Student: The target is a PadR transcription regulator N-terminal domain-containing protein from Bacteroidetes bacterium CG12_big_fil_rev_8_21_14_0_65_60_17: MSTKSLTGASITAVILSILQNGDSYGYDIISQVRERSGSQIEWKAGSLYPVMHRMQTNGWIEDYWLEPEGERRRRYYRITEKGRTALAQERQKWMMFHNILVGLWGDTGPVPEAS

The starting binder is a nanobody, numbered sequentially along its chain: QVQLQESGGGLVQPGGSLRLSCAASGSIVRIQQVGWYRQAPGKQREPVAISFRNGKRAYAEPVKGRFTISRDNAQNKVYLQMNSLKPEDTAVYYCWLLDGETGRDSWGQGTQVTVSS

Where do they meet?

Tutor: The site includes the target's Gln20 to Asp23, strand residues Tyr64, Leu66, Glu67, Pro68, Tyr76 and Arg78, an acidic loop from Glu69 to Glu71, and helical Glu81 and Arg84. The binder's CDR2 lies along the strands and acidic loop, CDR1 meets Asn21 to Asp23, CDR3 reaches the arginines, and framework residues join in. All structures and outcomes here come from computation, not experiment.

Student: The starting design is our first incumbent, the best so far. Is I50L/L98M a gain or a loss for binding?

Tutor: Neither, by prediction, so the incumbent stays. In CDR2, Leu50 rests against the target's Tyr64 and Leu66 just as Ile50 does. In CDR3, Leu98 only grazes the target's Gln20 to Gly22 and Arg84, while Met98 settles against Gly22. Both edits keep a hydrophobic side chain of similar size, which may be why little changes.

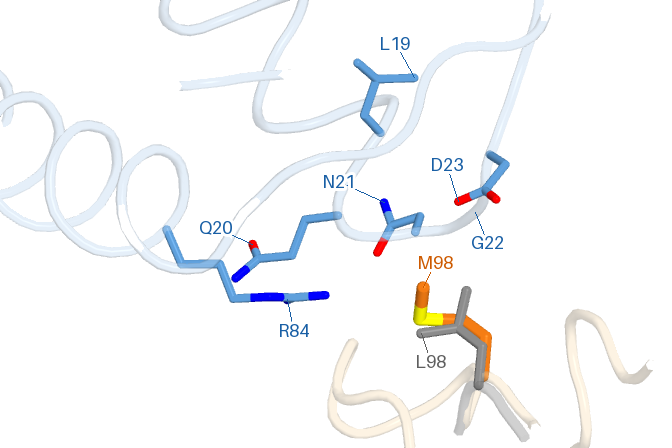
L98M near the target's Gln20, Asn21, Gly22 and Arg84, with the old side chain gray, the new one orange and target residues blue. These views use one predicted model apiece and draw its polar contacts as dashes; the description keeps to bonds found in a majority of the models.

Student: True or false: Q33N/D105S would boost affinity.

Tutor: False; predicted affinity falls sharply, and the design has no reliable placement on the target. Gln33 in CDR1 lies against the target's Gly22 and Asp23 and hydrogen-bonds to the Asp23 backbone. Asp105 in CDR3 forms a salt bridge with the target's Arg78, though it sits near the like-charged Glu81. Asparagine shortens the reach and serine removes the charge, so either could be responsible.

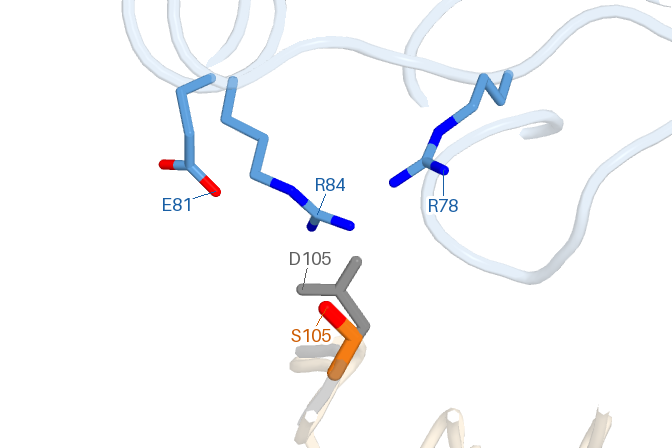
D105S laid onto the incumbent's pose, near the target's Arg78, Glu81 and Arg84.

Student: Suppose someone swaps in Y59D. Would that be an upgrade?

Tutor: No, a large predicted downgrade, with no trustworthy pose. Tyr59 in CDR2 pairs its backbone with that of the target's Glu67 and leans on Glu69. Aspartate gives up the ring and brings negative charge close to those glutamates, so repulsion and lost packing are both plausible.

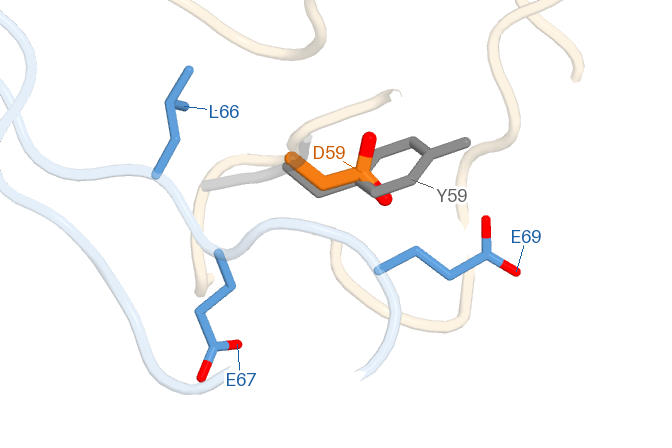
Y59D near the target's Leu66, Glu67 and Glu69.

Student: Does Q33Y disrupt association with the target?

Tutor: Yes, severely in the prediction, which finds no convincing way to dock it. A rigid aromatic ring probably cannot reproduce the way glutamine fits against the target's Gly22 and Asp23 while bonding to the backbone there.

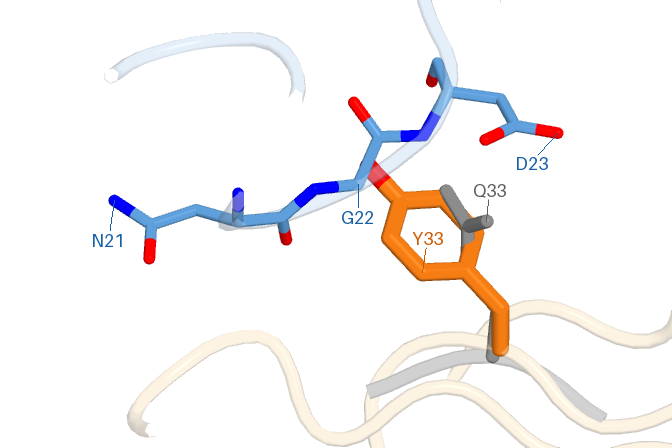
Q33Y laid onto the incumbent's pose, near the target's Asn21, Gly22 and Asp23.

Student: Is R57H/R104D an upgrade over the incumbent?

Tutor: No, it is modelled as a steep downgrade, and its position is uncertain. Arg57 in CDR2 meets the target's Glu69 through a backbone hydrogen bond, packing and a salt bridge. Arg104 in CDR3 merely brushes the target's Arg84. Together the edits make the binder more negative against an acid-rich site, which may hurt, but their effects cannot be separated.

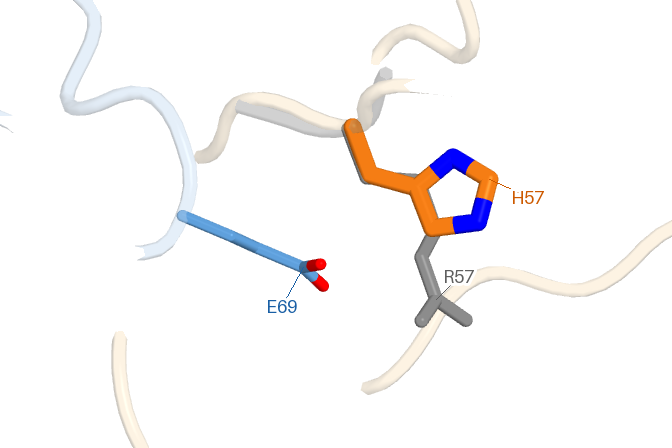
R57H beside the target's Glu69.

Student: Would you call Q33S a gain or a loss?

Tutor: A predicted loss, milder than with tyrosine, though again without a dependable pose. Serine can hydrogen-bond, but is probably too short to reach the target's Asp23 backbone and cover Gly22 as glutamine does. Being small and polar does not seem to be enough here.

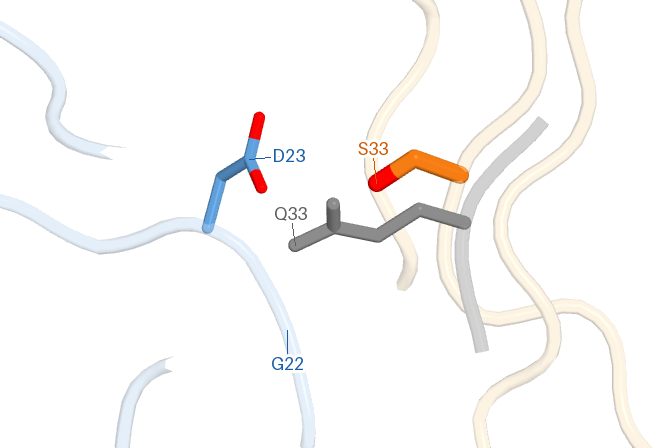
Q33S near the target's Gly22 and Asp23.

Student: True or false: R57N would raise affinity.

Tutor: False; computed affinity stays about level, and the incumbent remains. Asn57 gives up the salt bridge with the target's Glu69 but keeps the backbone bond and packing. Meanwhile the binder's Tyr59 gains a hydrogen bond to Glu69, and its Tyr37 packs against the target's Arg78. The salt bridge looks dispensable, so its loss alone is unlikely to explain the R57H/R104D result.

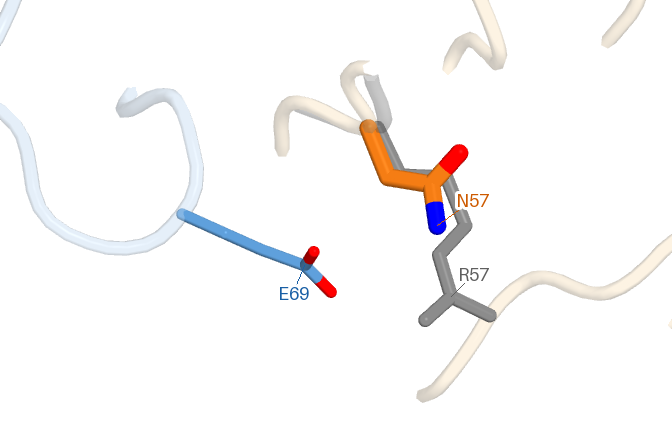
R57N beside the target's Glu69.

Student: Suppose A58K goes in. Is binding better?

Tutor: No, it is expected to be far worse, and no pose emerges with confidence. Ala58 in CDR2 tucks against the target's Leu66 and Pro68. Although glutamates are nearby, this particular spot is hydrophobic, and a long, charged lysine probably fits it poorly.

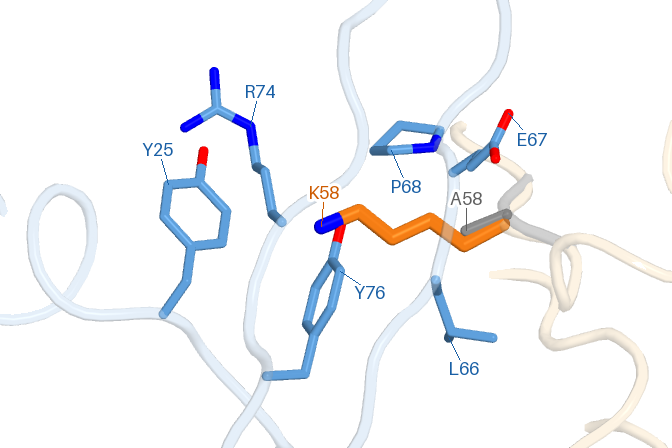
A58K laid onto the incumbent's pose, near the target's Leu66, Glu67, Pro68 and Tyr76.

Student: Does Y59W/G100S disrupt association?

Tutor: No, it is predicted to promote association, and this design becomes the incumbent. Trp59 keeps the backbone pairing with the target's Glu67 and the packing on Glu69, now with a broader ring. In CDR3, Gly100 has no lasting contact, whereas Ser100 lightly touches the target's Asn21.

Elsewhere, the binder's Phe52 gains packing against the target's Asp23 and Leu66, and Arg104 against Arg84. The binder's Gln32 loses its bond to the Asn21 backbone, and Arg57 its packing on Glu69. Neither edit can be credited alone.

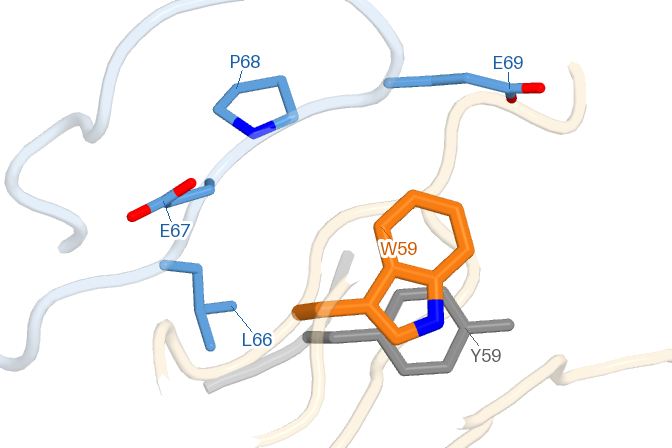
Y59W near the target's Leu66, Glu67, Pro68 and Glu69.

Student: Is W96D an upgrade over this incumbent?

Tutor: Yes, a predicted upgrade, so it is carried forward with Y59W/G100S. Trp96 in CDR3 hardly touches the target's Asp23, while Asp96 forms a salt bridge with the target's Arg78, which the binder's Asp105 also engages. Trading a little-used ring for a complementary charge likely explains the gain. The binder's Gln33 also adds a hydrogen bond to Asp23, although it leaves Gly22, Phe52 leaves Leu66, and Arg104 loses a salt bridge with Glu81.

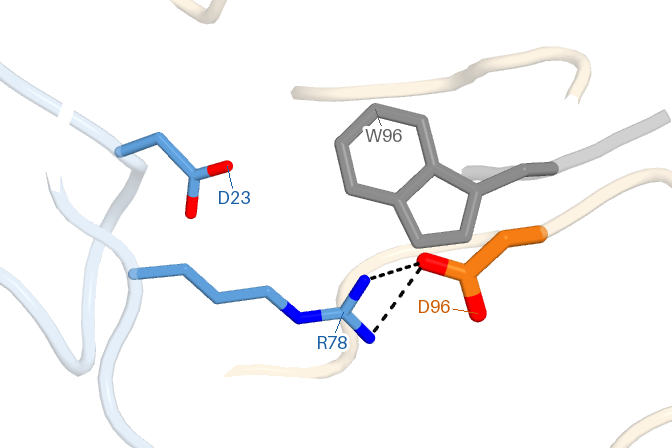
W96D near the target's Asp23 and Arg78.

Student: Is S100Y a gain or a loss for binding?

Tutor: A loss, as modelled. In the incumbent, Ser100 now sits snugly against the target's Asn21, but Tyr100 only skims it. The larger side chain makes less contact, which suggests that a small residue fits this polar edge better.

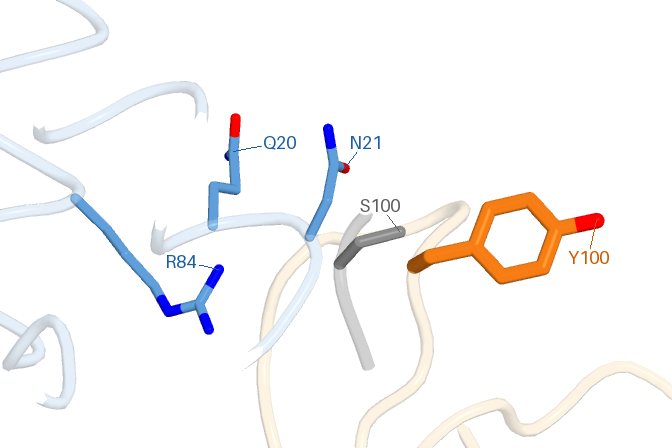
S100Y near the target's Gln20, Asn21 and Arg84.

Student: True or false: Q32L would boost affinity.

Tutor: False; predicted affinity hardly moves, so Gln32 stays. This CDR1 residue now makes only glancing contact with the target's Asn21, and leucine does the same. The binder's Leu98 loses its packing on the target's Gly22, at no evident cost. Position 32 seems much more forgiving than its neighbor.

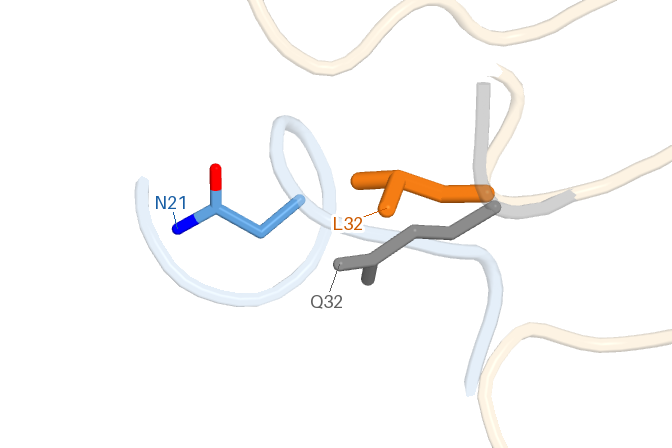
Q32L beside the target's Asn21.

Student: Suppose someone swaps in A58L. An upgrade?

Tutor: No, a computed downgrade. The incumbent's Ala58 contacts the target's Leu66 and Tyr76, and Leu58 adds Pro68. However, the binder's Ile50 comes away from Tyr64 and Leu66, and its Phe52 from Tyr76. Leucine seems to act as a wedge, gaining contact at its neighbors' expense. Taken with the lysine result, this points to a limit on size.

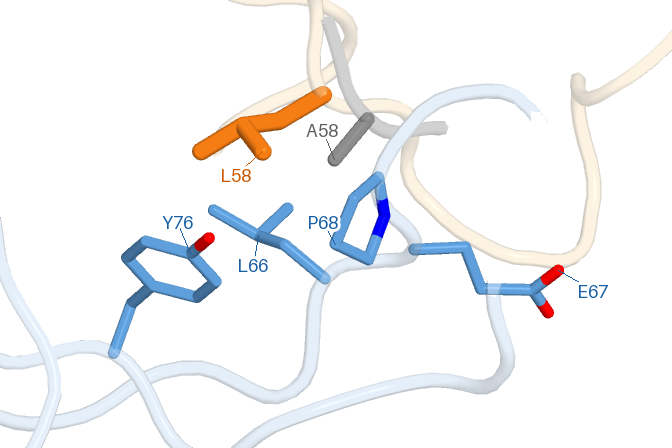
A58L near the target's Leu66, Glu67, Pro68 and Tyr76.

Student: Does Q33M/L98F disrupt association?

Tutor: Yes, the prediction is much worse, with no settled binding position. Methionine is about as long as glutamine but lacks the amide suited to hydrogen bonding with the target's Asp23. Phenylalanine adds bulk where Leu98 rests on the target's Gly22. The first fits the earlier sensitivity of position 33, but either edit may contribute.

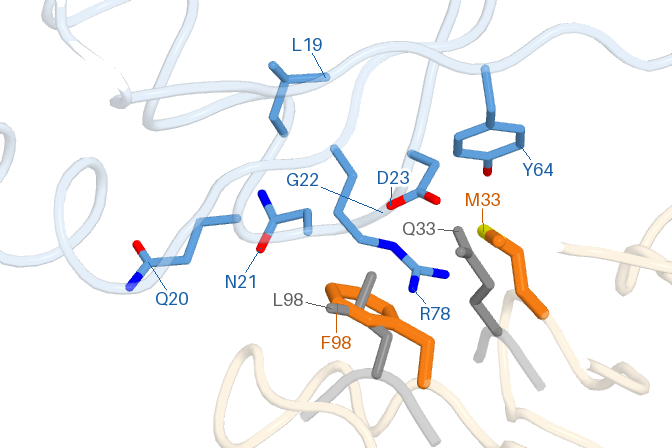
L98F and Q33M near the target's Asn21, Gly22, Asp23, Tyr64 and Arg78.

Student: Is Q33L/I50V an upgrade over the incumbent?

Tutor: No, a large downgrade is predicted, and the design cannot be placed reliably. Leucine's side chain offers the target's Asp23 no hydrogen bond, and valine shortens the side chain that covers the target's Tyr64 and Leu66. Both are plausible costs, and this design cannot tell them apart.

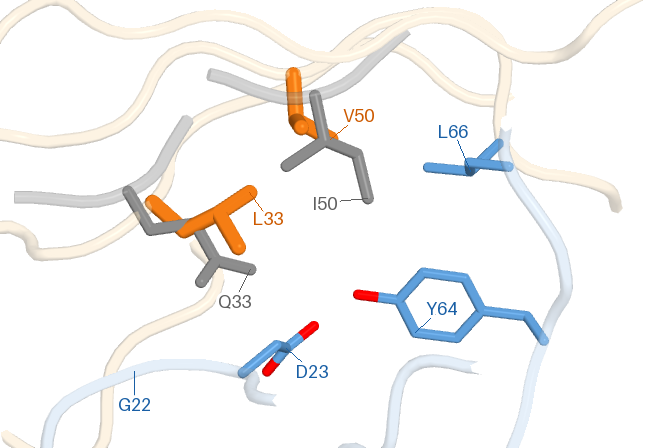
Q33L and I50V laid onto the incumbent's pose, near the target's Gly22, Asp23, Tyr64 and Leu66.

Student: Would F52N/G103A be a gain or a loss?

Tutor: A predicted loss. Phe52 in CDR2 presses against the target's Asp23 and Tyr76, and Gly103 in CDR3 hydrogen-bonds through its backbone to the target's Arg84. Neither replacement holds a steady contact. Asparagine lacks the ring's surface, and alanine may restrict a backbone shape that glycine allows. The binder's Ile50 shifts from Tyr64 to Tyr76 and its Lys56 gains a salt bridge with Glu71, apparently without making up the difference.

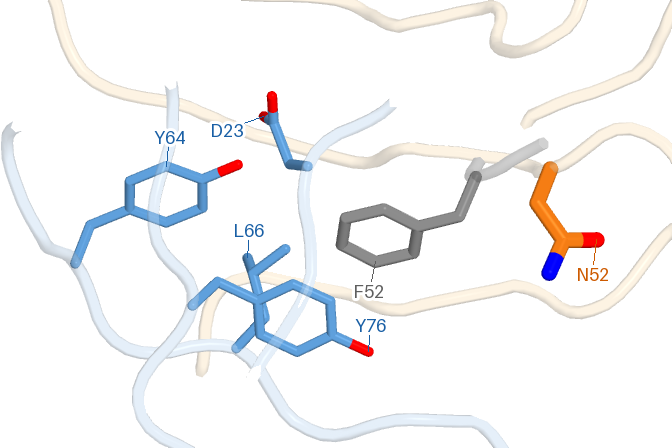
F52N near the target's Asp23, Tyr64, Leu66 and Tyr76.

Student: Which design is best overall?

Tutor: The one carrying Y59W/W96D/G100S: QVQLQESGGGLVQPGGSLRLSCAASGSIVRIQQVGWYRQAPGKQREPVAISFRNGKRAWAEPVKGRFTISRDNAQNKVYLQMNSLKPEDTAVYYCDLLDSETGRDSWGQGTQVTVSS

It is predicted to bind far better than the starting design, though its modelled interface is only moderately certain.

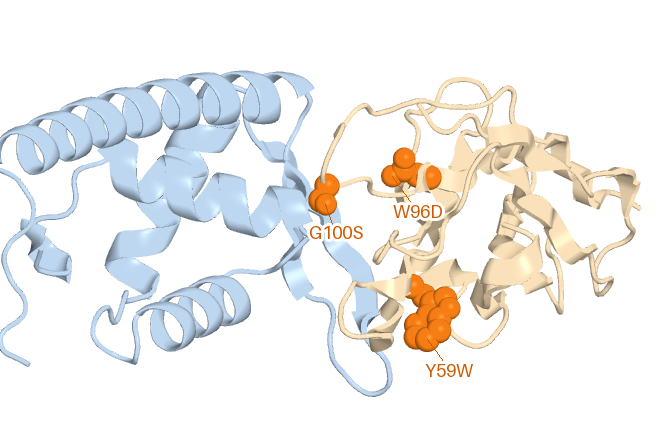
The final complex, with the target pale blue, the binder pale orange and side chains that differ from the start as orange spheres.

Student: So what does this target want from a binder?

Tutor: The predictions favor glutamine at binder position 33, hydrogen-bonded to the target's Asp23; every design replacing it fares worse. They favor hydrophobic cover of the target's Tyr64, Leu66 and Tyr76 by the binder's Pro47, Ile50, Phe52 and a small Ala58. Along the target's Glu67 to Glu69, they favor backbone pairing from positions 57 and 59, with an aromatic ring at 59 and the binder's Lys64 meeting Glu67. The target's Arg78 suits aspartate at 96, alongside Asp105 and a hydrogen bond from Tyr37. Small residues seem to suit 100 and 103, beside the target's Asn21 and Arg84, though the evidence for 52, 103 and 105 comes only from paired edits.

Positions 32 and 57 appear to allow some change. The predictions argue against replacing Gln33, adding bulk at 58 or 100, and putting an acid at 59 beside the target's glutamates.